Client: Which surface of the target does this nanobody cover? The target is a formamidopyrimidine-DNA glycosylase catalytic domain-containing protein from the FCB group of bacteria, and the sequence may be one domain of it.
Target sequence: MELPEMTRIGGQLKEELLSKSFTELIFTDKVNKLAEWGFINLRQCDITGSKITNVRSNGHYVFIEMESGFSLVFGDLVGKILYHKKKEDISAKFTLAFVLSDNSVLTFHTSLYGYAIALTQEEIDEHKYIGHSGISPLDN
Starting nanobody sequence: QVQLVESGGGLVQAGGSLRLSCAASGFTSSPKYVAWYRQAPGKEREWVAAIIPKSGELKYADSVKGRFTISRDNAKNTVYLQMNSLKPEDTAVYYCYVFSYGSYWGQGTQVTVSA

The predicted pose of the binder on its target:
């Protein structure tokens, strides 16, 4: 079963992100613990400079696909994913921010856990949870 | 002491060819992703081409498809970018990128394409 919020977020992001690229990531200290837990790899994996070609959802996760062959995957978060037309429009706290080529910004915030992770399609297919509808580390 | 060293850049006339090399050393594990990026003056760095070593899949930015070929010689730990039908718009510093345990970048090699 799809989660309506992730499907709605995927549709909104597709409208805003297509043909843009990430140019800068802004990390907070909260990223370190999430990276240790395997939810985030974005300090180690550089996703900047590649055009976004598609945004899709499988109900639990949103996949931002890039020309490079990486997808940025969001899901299983206790928080919000928000799009801002300008960097200056950010007013809420965030765990991690993604600056786009037109100076718009995507913010990822979680109070506890959640994926913001760059994976190739092969890694997605092999992942225990990501890529599999109805299965989540949070379900068990 | 991971090192990536690019070579093969230079000045070439439009329509010409260059072959870039990236010699890799100091890696303790196989790369997960190998790529070329470029940065023209006053522009953001952009992705050009990649190899996903596990599957062997090759990927190219739309701007270079059909003109550039990425390849790898595992025995020499070297990545190549064959650039054909070069255009002035291809003028940039070209960077080798490897993702394995972390992200690693070369120092860059200048490619200049004159009209």
């Amino acid at each position: 079963m799809e989660l309506p919020e992730m499907t709605r977020i995927g549709g909104q992001l597709k409208e805003e992100l297509l043909s843009k690229s990430f140019t800068e990531l802004i990390f907070t200290d909260k990223v370190n613990k999430l990276a240790e837990w395997g939810f985030i790899n974005l300090r180690q994996c550089d996703i900047t400079g590649s055009k976004i070609t598609n945004v899709r959802s499988n109900g639990h996760y949103v996949f931002i696909e890039m020309e490079s062959g990486f997808s940025l995957v969001f899901g299983d978060l206790v928080g919000k994913i928000l799009y801002h037309k300008k960097k200056e429009d950010i007013s809420a706290k965030f765990t991690l921010a993604f600056v786009l080529s037109d100076n718009s910004v995507l913010t990822f915030h979680t109070s506890l856990y959640g994926y913001a992770i760059a994976l190739t399609q092969e890694e997605i297919d092999e992942h225990k949870y990501i890529g599999h509808s109805g299965i989540s580390p949070l379900d068990n | 002491q991971v090192q990536l060293v690019e070579s093969g850049g230079g000045l070439v006339q439009a329509g010409g060819s260059l072959r870039l090399s990236c010699a890799a050393s100091g890696f303790t594990s196989s790369p997960k992703y190998v790529a070329w990026y470029r940065q023209a003056p006053g522009k953001e760095r952009e992705w050009v081409a990649a190899i996903i070593p596990k599957s062997g899949e090759l990927k190219y930015a739309d701007s270079v498809k059909g003109r550039f070929t990425i390849s790898r010689d595992n025995a020499k730990n070297t990545v190549y970018l064959q650039m054909n039908s070069l255009k002035p718009e291809d003028t940039a510093v070209y960077y080798c990128y490897v993702f394995s345990y972390g992200s690693y970048w070369g120092q860059g090699t200048q490619v200049t394409v004159s009209a």

Consultant: It covers a patch of loops beside two strand segments and a short helical stretch, with residues counted sequentially along each chain. The target offers acidic side chains (Asp46, Glu67, Glu122, Glu123), exposed backbone around Gln44 to Gly49 and at Ser68, and one greasy spot, Phe70. On the binder, Lys32 and Arg45 form salt bridges with Glu123 and Asp46, while Trp47 lies against Ser50, Glu67 and Ser68. A structure predictor's reading of the interface lies behind every effect discussed here, so structures and outcomes alike are computed, not measured.

Client: Take a first variant with two substitutions, Tyr33 to Met and Lys59 to Tyr. What do the old residues do?

Consultant: Tyr33, in the first binding loop, uses its side chain to hydrogen-bond the backbone of the target's Ser68 and rests on Ser68 and Phe70. Lys59, at the end of the second loop, lies against Ser68 and Gly69. The variant shows a large predicted loss, so the incumbent stays the starting design. Neither new side chain is placed reliably. Methionine has no polar group to replace tyrosine's hydrogen bond, which may contribute, but the two substitutions can't be separated.

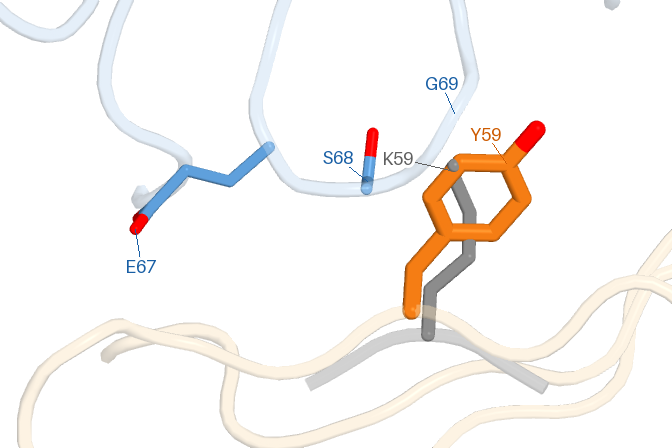
Lys59 to Tyr beside the target's Glu67, Ser68 and Gly69, with the old side chain in gray, the new one in orange and the target's residues in blue. Each close-up shows one of several predicted models, with close polar atoms joined by dashes; the description keeps to bonds found in a majority of the models.

Client: What about Ser103 to Ile alone, in the third loop?

Consultant: Ser103 pairs backbone to backbone with the target's Gln44, and its side chain hydrogen-bonds the backbone of Gln44 and Asp46. Computed binding goes down sharply, and the substitution is dropped. The model gives no dependable position for Ile103. Isoleucine's side chain can't hydrogen-bond, which probably leaves that polar backbone unsatisfied.

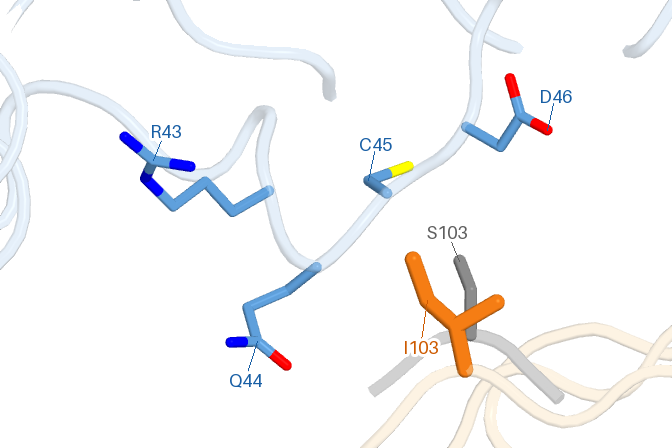
Ser103 to Ile beside the target's Arg43, Gln44, Cys45 and Asp46.

Client: Next, Ser55 to Ala in the second loop, with Ser100 to Asn in the third.

Consultant: Ser55 only grazes the target's Glu122, and Ser100 has no lasting contact. Here computed binding goes up, and both substitutions are carried into a new incumbent. The backbone of Ala55 now hydrogen-bonds Glu122, while Asn100 still touches nothing steadily. A backbone bond doesn't need serine's hydroxyl, so alanine may give up little there, but the gain belongs to the pair.

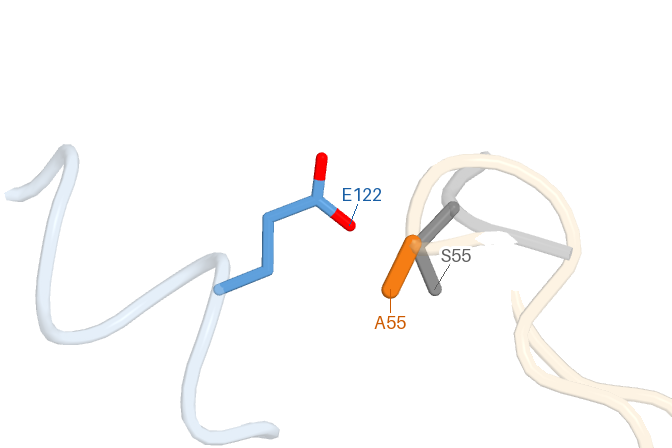
Ser55 to Ala beside the target's Glu122.

Client: On that incumbent, how does Gly102 to Ala do?

Consultant: Gly102, in the third loop, makes only slight contact with Gln44. The variant earns a predicted gain, and Ala102 is kept in the incumbent. Its own contact is as slight as before, although Lys32 again shows the salt bridge with Glu123 seen in the starting design. Alanine is less flexible than glycine, which might steady the loop, but the contacts don't settle the matter.

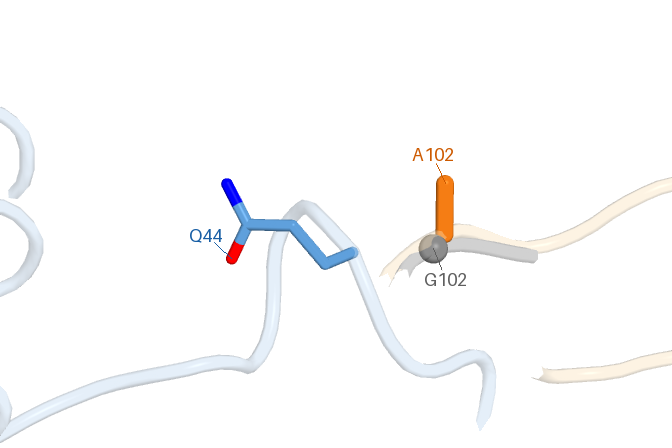
Gly102 to Ala beside the target's Gln44.

Client: Then Lys59 to Ser together with Tyr97 to Phe?

Consultant: Lys59 now lies against Gly69. Tyr97, in the third loop, rests on Asp46 and hydrogen-bonds its backbone through the side chain. The result is a large predicted loss, and the incumbent stands. Ser59 and Phe97 merely brush Ser68 and Asp46. Elsewhere Arg45 gains a hydrogen bond to Thr48, Lys54 a salt bridge with Glu122, and Phe99 trades Gln44 for Phe70. Those gains don't compensate, perhaps because phenylalanine lacks tyrosine's hydroxyl and serine is much shorter than lysine.

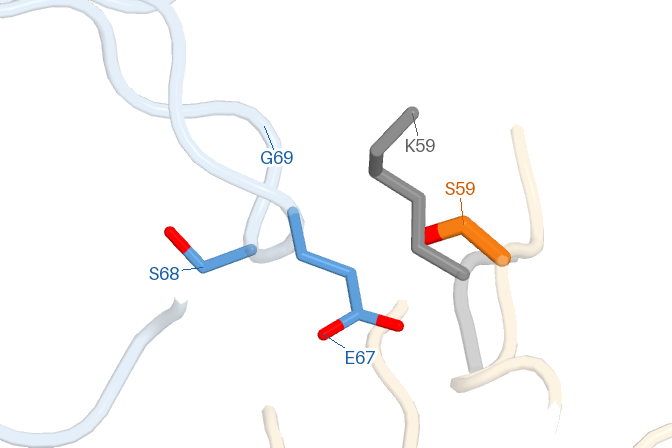
Lys59 to Ser beside the target's Glu67, Ser68 and Gly69.

Client: Consider two serines side by side, Tyr101 to Ser and Ala102 to Ser.

Consultant: Both old residues touch Gln44 only lightly. Computed binding is essentially unchanged, and the incumbent is retained. The serines touch Gln44 just as lightly, so it seems little was there to lose.

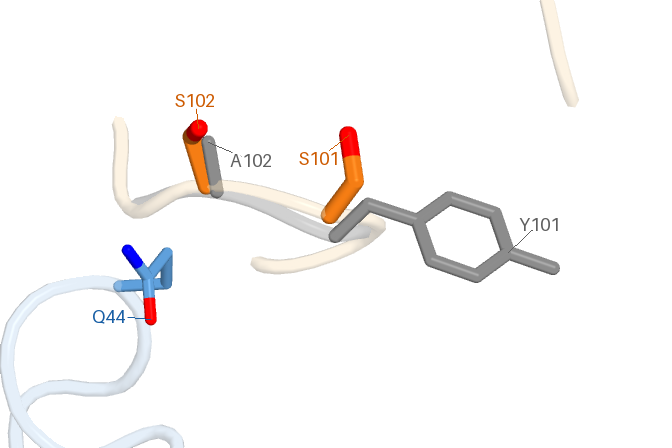
Tyr101 to Ser and Ala102 to Ser beside the target's Gln44.

Client: Lys54 to Thr with Phe99 to Arg changes charge in two loops. What is at stake?

Consultant: Lys54, in the second loop, forms a salt bridge with the target's Glu126, and Phe99, in the third, lies on Gln44 and Cys45. This variant takes a large predicted loss and is set aside. It isn't short of new contacts: Thr54 hydrogen-bonds Glu122, and Arg99 reaches Glu123 and the backbone of Ala118. But Lys32 shifts from Glu123 to Glu122, and the backbone hydrogen bonds from Trp47 to Gly49 and from Asp62 to Glu67 disappear. Arginine's charge probably suits phenylalanine's place poorly, though the pair can't be untangled.

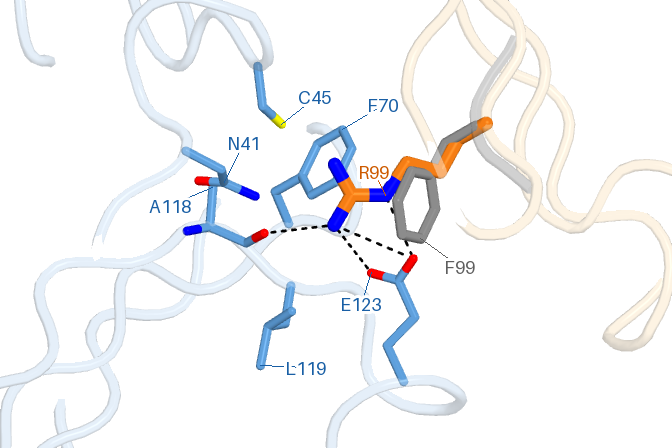
Phe99 to Arg, with the old binder laid onto the new pose, near the target's Asn41, Cys45, Phe70, Ala118, Leu119 and Glu123.

Client: And Tyr33 to Asn with Lys54 to Tyr?

Consultant: That puts at risk Tyr33's hold on Ser68 and Phe70 and Lys54's salt bridge with Glu126. Computed binding drops steeply, leaving the incumbent as it was. The model commits to no position for either new side chain. Asparagine is polar but has no ring to cover Phe70, and tyrosine can't replace lysine's charge; either could matter.

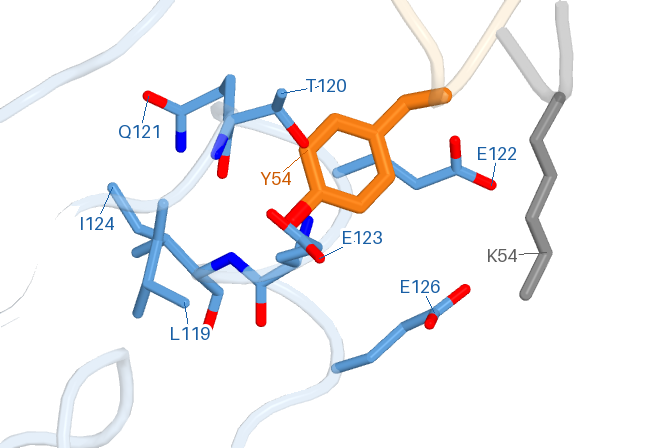
Lys54 to Tyr, with the variant laid onto the earlier design's pose, near the target's Leu119, Thr120, Gln121, Glu122, Glu123, Ile124 and Glu126.

Client: Try glutamine at the same place, Tyr33 to Gln, plus Tyr101 to Trp.

Consultant: Tyr33 has the contacts already described, and Tyr101 only skims Gln44. Again there is a large predicted loss, and neither substitution is kept. Both new residues are left without a trustworthy placement. Glutamine, like asparagine, is polar without a ring, and the bulkier tryptophan may also disturb the loop.

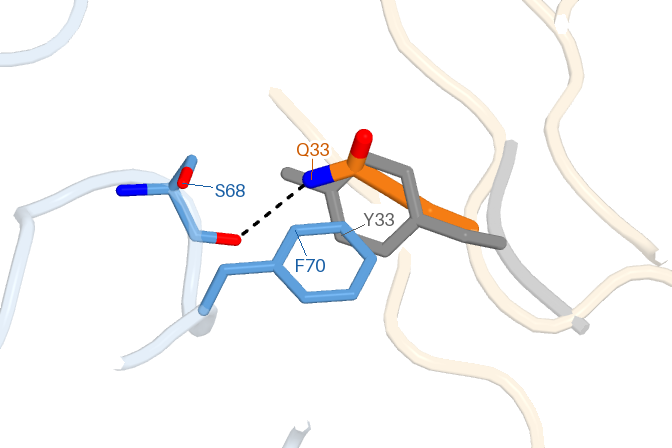
Tyr33 to Gln beside the target's Ser68 and Phe70.

Client: Tyr97 to Asp comes alone. What happens?

Consultant: Tyr97 rests on the target's Asp46 and hydrogen-bonds its backbone. Without any second substitution to share the blame, the variant suffers a large predicted loss and is rejected. Asp97 finds no reliable position. The likely reason is charge: an acid now faces the acidic Asp46.

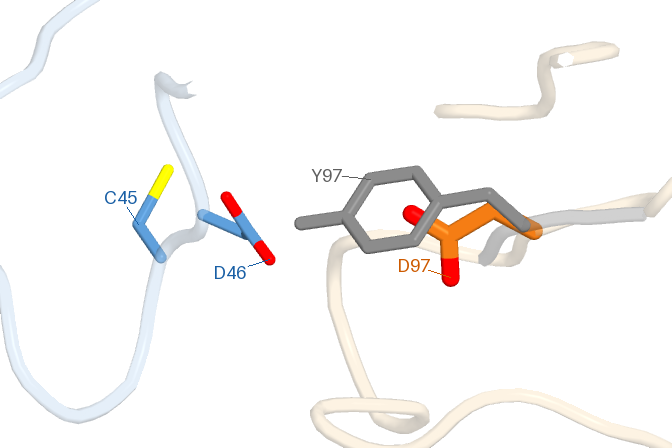
Tyr97 to Asp, with the variant laid onto the earlier design's pose, beside the target's Cys45 and Asp46.

Client: What of Tyr33 to Ser with Ala55 to Lys, which adds a positive charge near Glu122?

Consultant: Tyr33 holds Ser68 and Phe70, while Ala55 now just grazes Glu122. The variant fares far worse in the prediction, so Tyr33 and Ala55 remain. Ser33 still touches Phe70 but loses Ser68, and Lys55 does no more than graze Glu122. Lys54 picks up a salt bridge with Glu122, and Lys32 and Phe99 lie against Glu123 and Phe70. Serine is probably too small to do tyrosine's work.

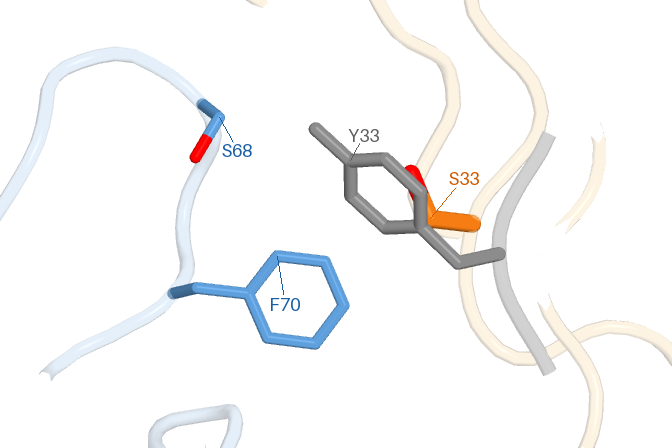
Tyr33 to Ser beside the target's Ser68 and Phe70.

Client: Two greasy replacements, then: Tyr33 to Ile and Ser103 to Leu.

Consultant: Both old side chains hydrogen-bond target backbone, Tyr33 at Ser68 and Ser103 at Gln44 and Asp46. A large predicted loss follows, and the incumbent holds. Neither newcomer is confidently positioned. Isoleucine and leucine can't form side-chain hydrogen bonds, a plausible shared cause.

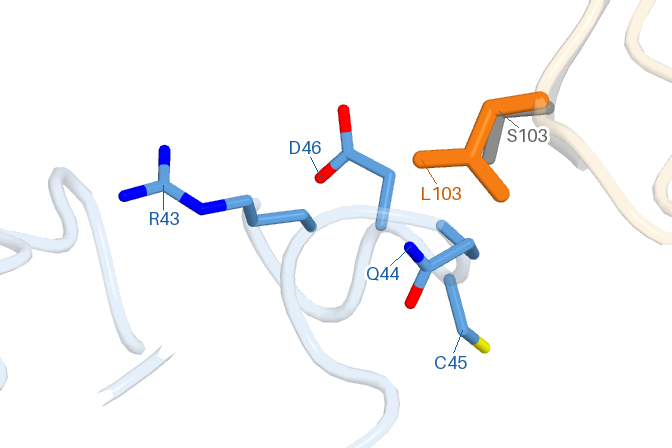
Ser103 to Leu, with the variant laid onto the earlier design's pose, beside the target's Arg43, Gln44, Cys45 and Asp46.

Client: How about an acid, Tyr33 to Glu, with Ala102 to Ile?

Consultant: Tyr33 keeps its role at Ser68 and Phe70, and Ala102 lightly touches Gln44. Computed binding falls heavily, and both substitutions are discarded. The new side chains have no settled position in the model. A negative charge on a patch rich in acids is a likely problem, though the larger Ile102 may contribute.

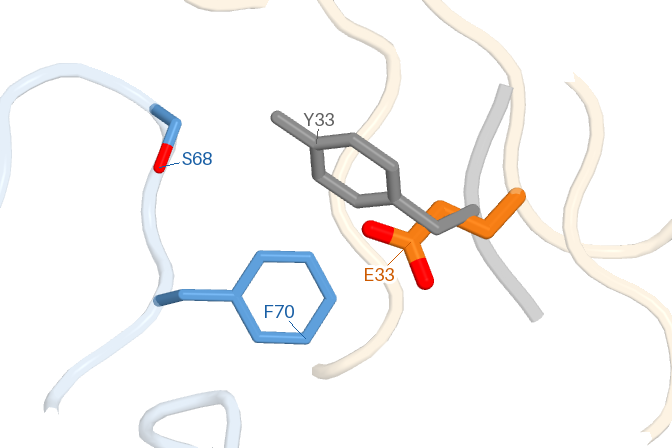
Tyr33 to Glu, with the variant laid onto the earlier design's pose, beside the target's Ser68 and Phe70.

Client: Lys59 to Thr and Ser103 to Arg?

Consultant: Lys59 lies on Gly69, and Ser103 makes its backbone and side-chain hydrogen bonds at Gln44 and Asp46. The prediction is a large loss, with no change to the incumbent. Thr59 and Arg103 both lack a believable placement. Arginine is far larger than serine and may not fit its place, while threonine gives up lysine's length and charge.

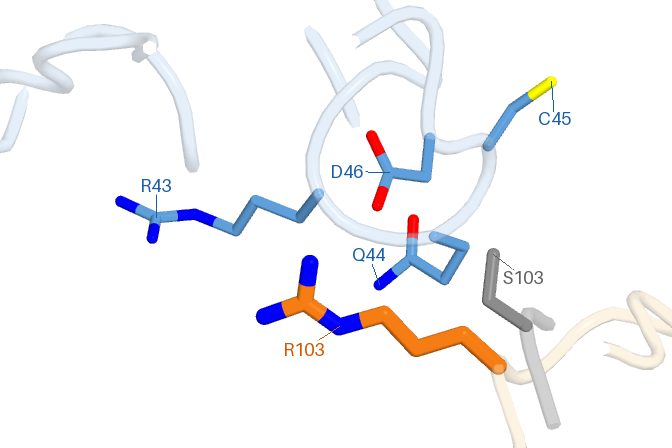
Ser103 to Arg beside the target's Arg43, Gln44, Cys45 and Asp46.

Client: Now leucine twice in the third loop, Tyr97 to Leu and Phe99 to Leu.

Consultant: Tyr97 engages Asp46, and Phe99 lies on Gln44 and Cys45. There is a clear predicted loss, though not among the steepest, and the incumbent stays. Leu97 has no steady contact, and Leu99 only skims Gln44, Cys45 and Phe70. Lys32 settles against Glu123, but Ser103 loses its backbone pairing with Gln44 and its bond to Asp46. Leucine offers neither ring nor hydroxyl, which may explain the weaker hold.

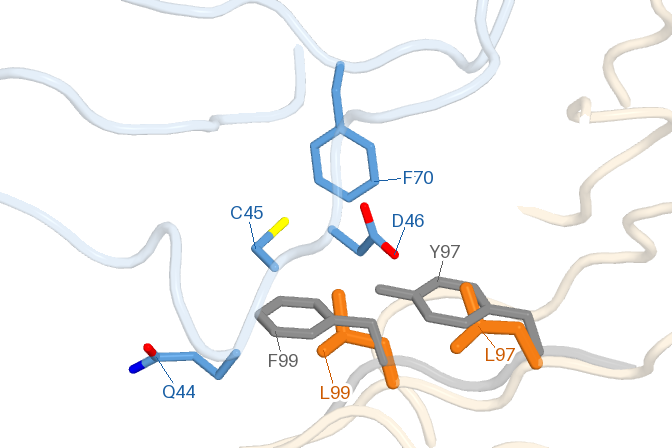
Phe99 to Leu and Tyr97 to Leu beside the target's Gln44, Cys45, Asp46 and Phe70.

Client: And Tyr33 to Lys with Phe99 to Trp, which keeps an aromatic at 99?

Consultant: The contacts at stake are Tyr33's with Ser68 and Phe70 and Phe99's with Gln44 and Cys45. Computed binding goes down by a wide margin, and neither substitution is adopted. No firm position emerges for Lys33 or Trp99. Lysine brings no ring to Phe70, and tryptophan may be too big, but the pair hides which matters more.

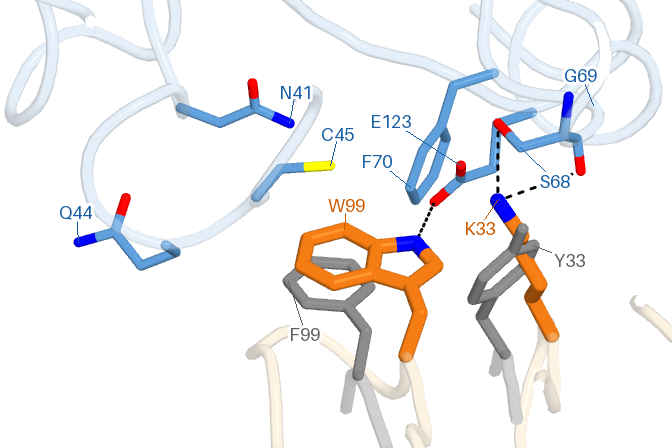
Phe99 to Trp and Tyr33 to Lys near the target's Asn41, Gln44, Cys45, Ser68, Gly69, Phe70 and Glu123.

Client: Pro53 to Gly in the second loop, with Phe99 to Tyr in the third?

Consultant: Pro53 has no steady target contact, and Phe99 lies on Gln44 and Cys45. The variant brings a predicted gain, and both substitutions enter the incumbent. Tyr99 keeps those two contacts and adds Phe70, Gly53 skims Glu122, and Lys54 loses its salt bridge with Glu126. Tyrosine keeps the ring and adds a polar group, which may suit this mixed surface, but glycine's share is unknown.

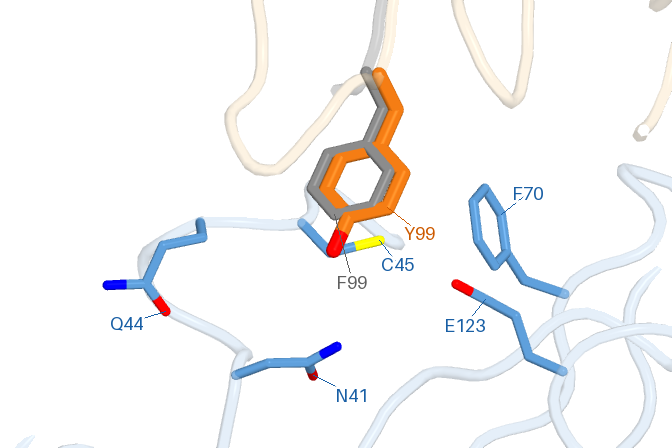
Phe99 to Tyr near the target's Asn41, Gln44, Cys45, Phe70 and Glu123.

Client: Which design is best overall, and how does it compare with the start?

Consultant: The best is this last incumbent, which carries Pro53 to Gly, Ser55 to Ala, Phe99 to Tyr, Ser100 to Asn and Gly102 to Ala. Its predicted gain over the start is large.
Final nanobody sequence: QVQLVESGGGLVQAGGSLRLSCAASGFTSSPKYVAWYRQAPGKEREWVAAIIGKAGELKYADSVKGRFTISRDNAKNTVYLQMNSLKPEDTAVYYCYVYNYASYWGQGTQVTVSA

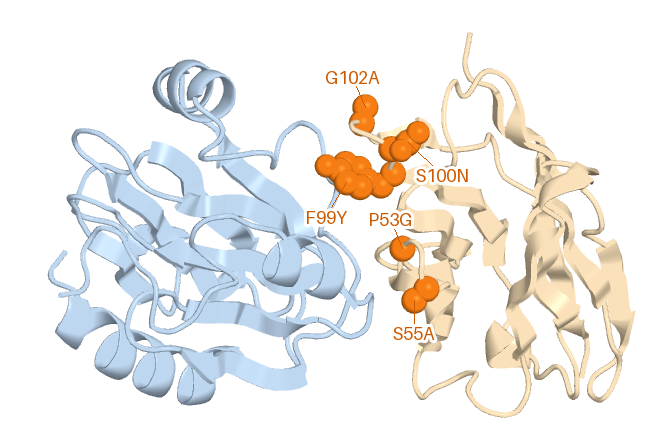
The whole final complex, with the target in pale blue, the binder in pale orange and the side chains that differ from the start as orange spheres.

Client: What, then, does this target want from a binder?

Consultant: The predictions favor tyrosine at 33, where a ring and a polar group together serve Phe70 and Ser68; all seven replacements coincide with large losses, though each came with a partner. Position 97 also favors tyrosine: aspartate fails alone, and phenylalanine and leucine do poorly in pairs. Position 103 favors small, polar serine, since isoleucine fails alone and leucine and arginine fail in company. Lysine looks best at 59, with the same caution about pairs. At 99, an aromatic of moderate size seems to suit Gln44, Cys45 and Phe70, with tyrosine in the best design.

Positive charge fits the acidic patch where Lys32 and Arg45 already sit, but adding more at 33, 55, 99 or 103 accompanies losses. Position 102 gains from alanine and appears to tolerate serine. What to avoid is an acid facing Asp46, greasy side chains where the target's backbone needs a hydrogen bond, and trading the contacts of 33, 97 or 103 for new ones elsewhere.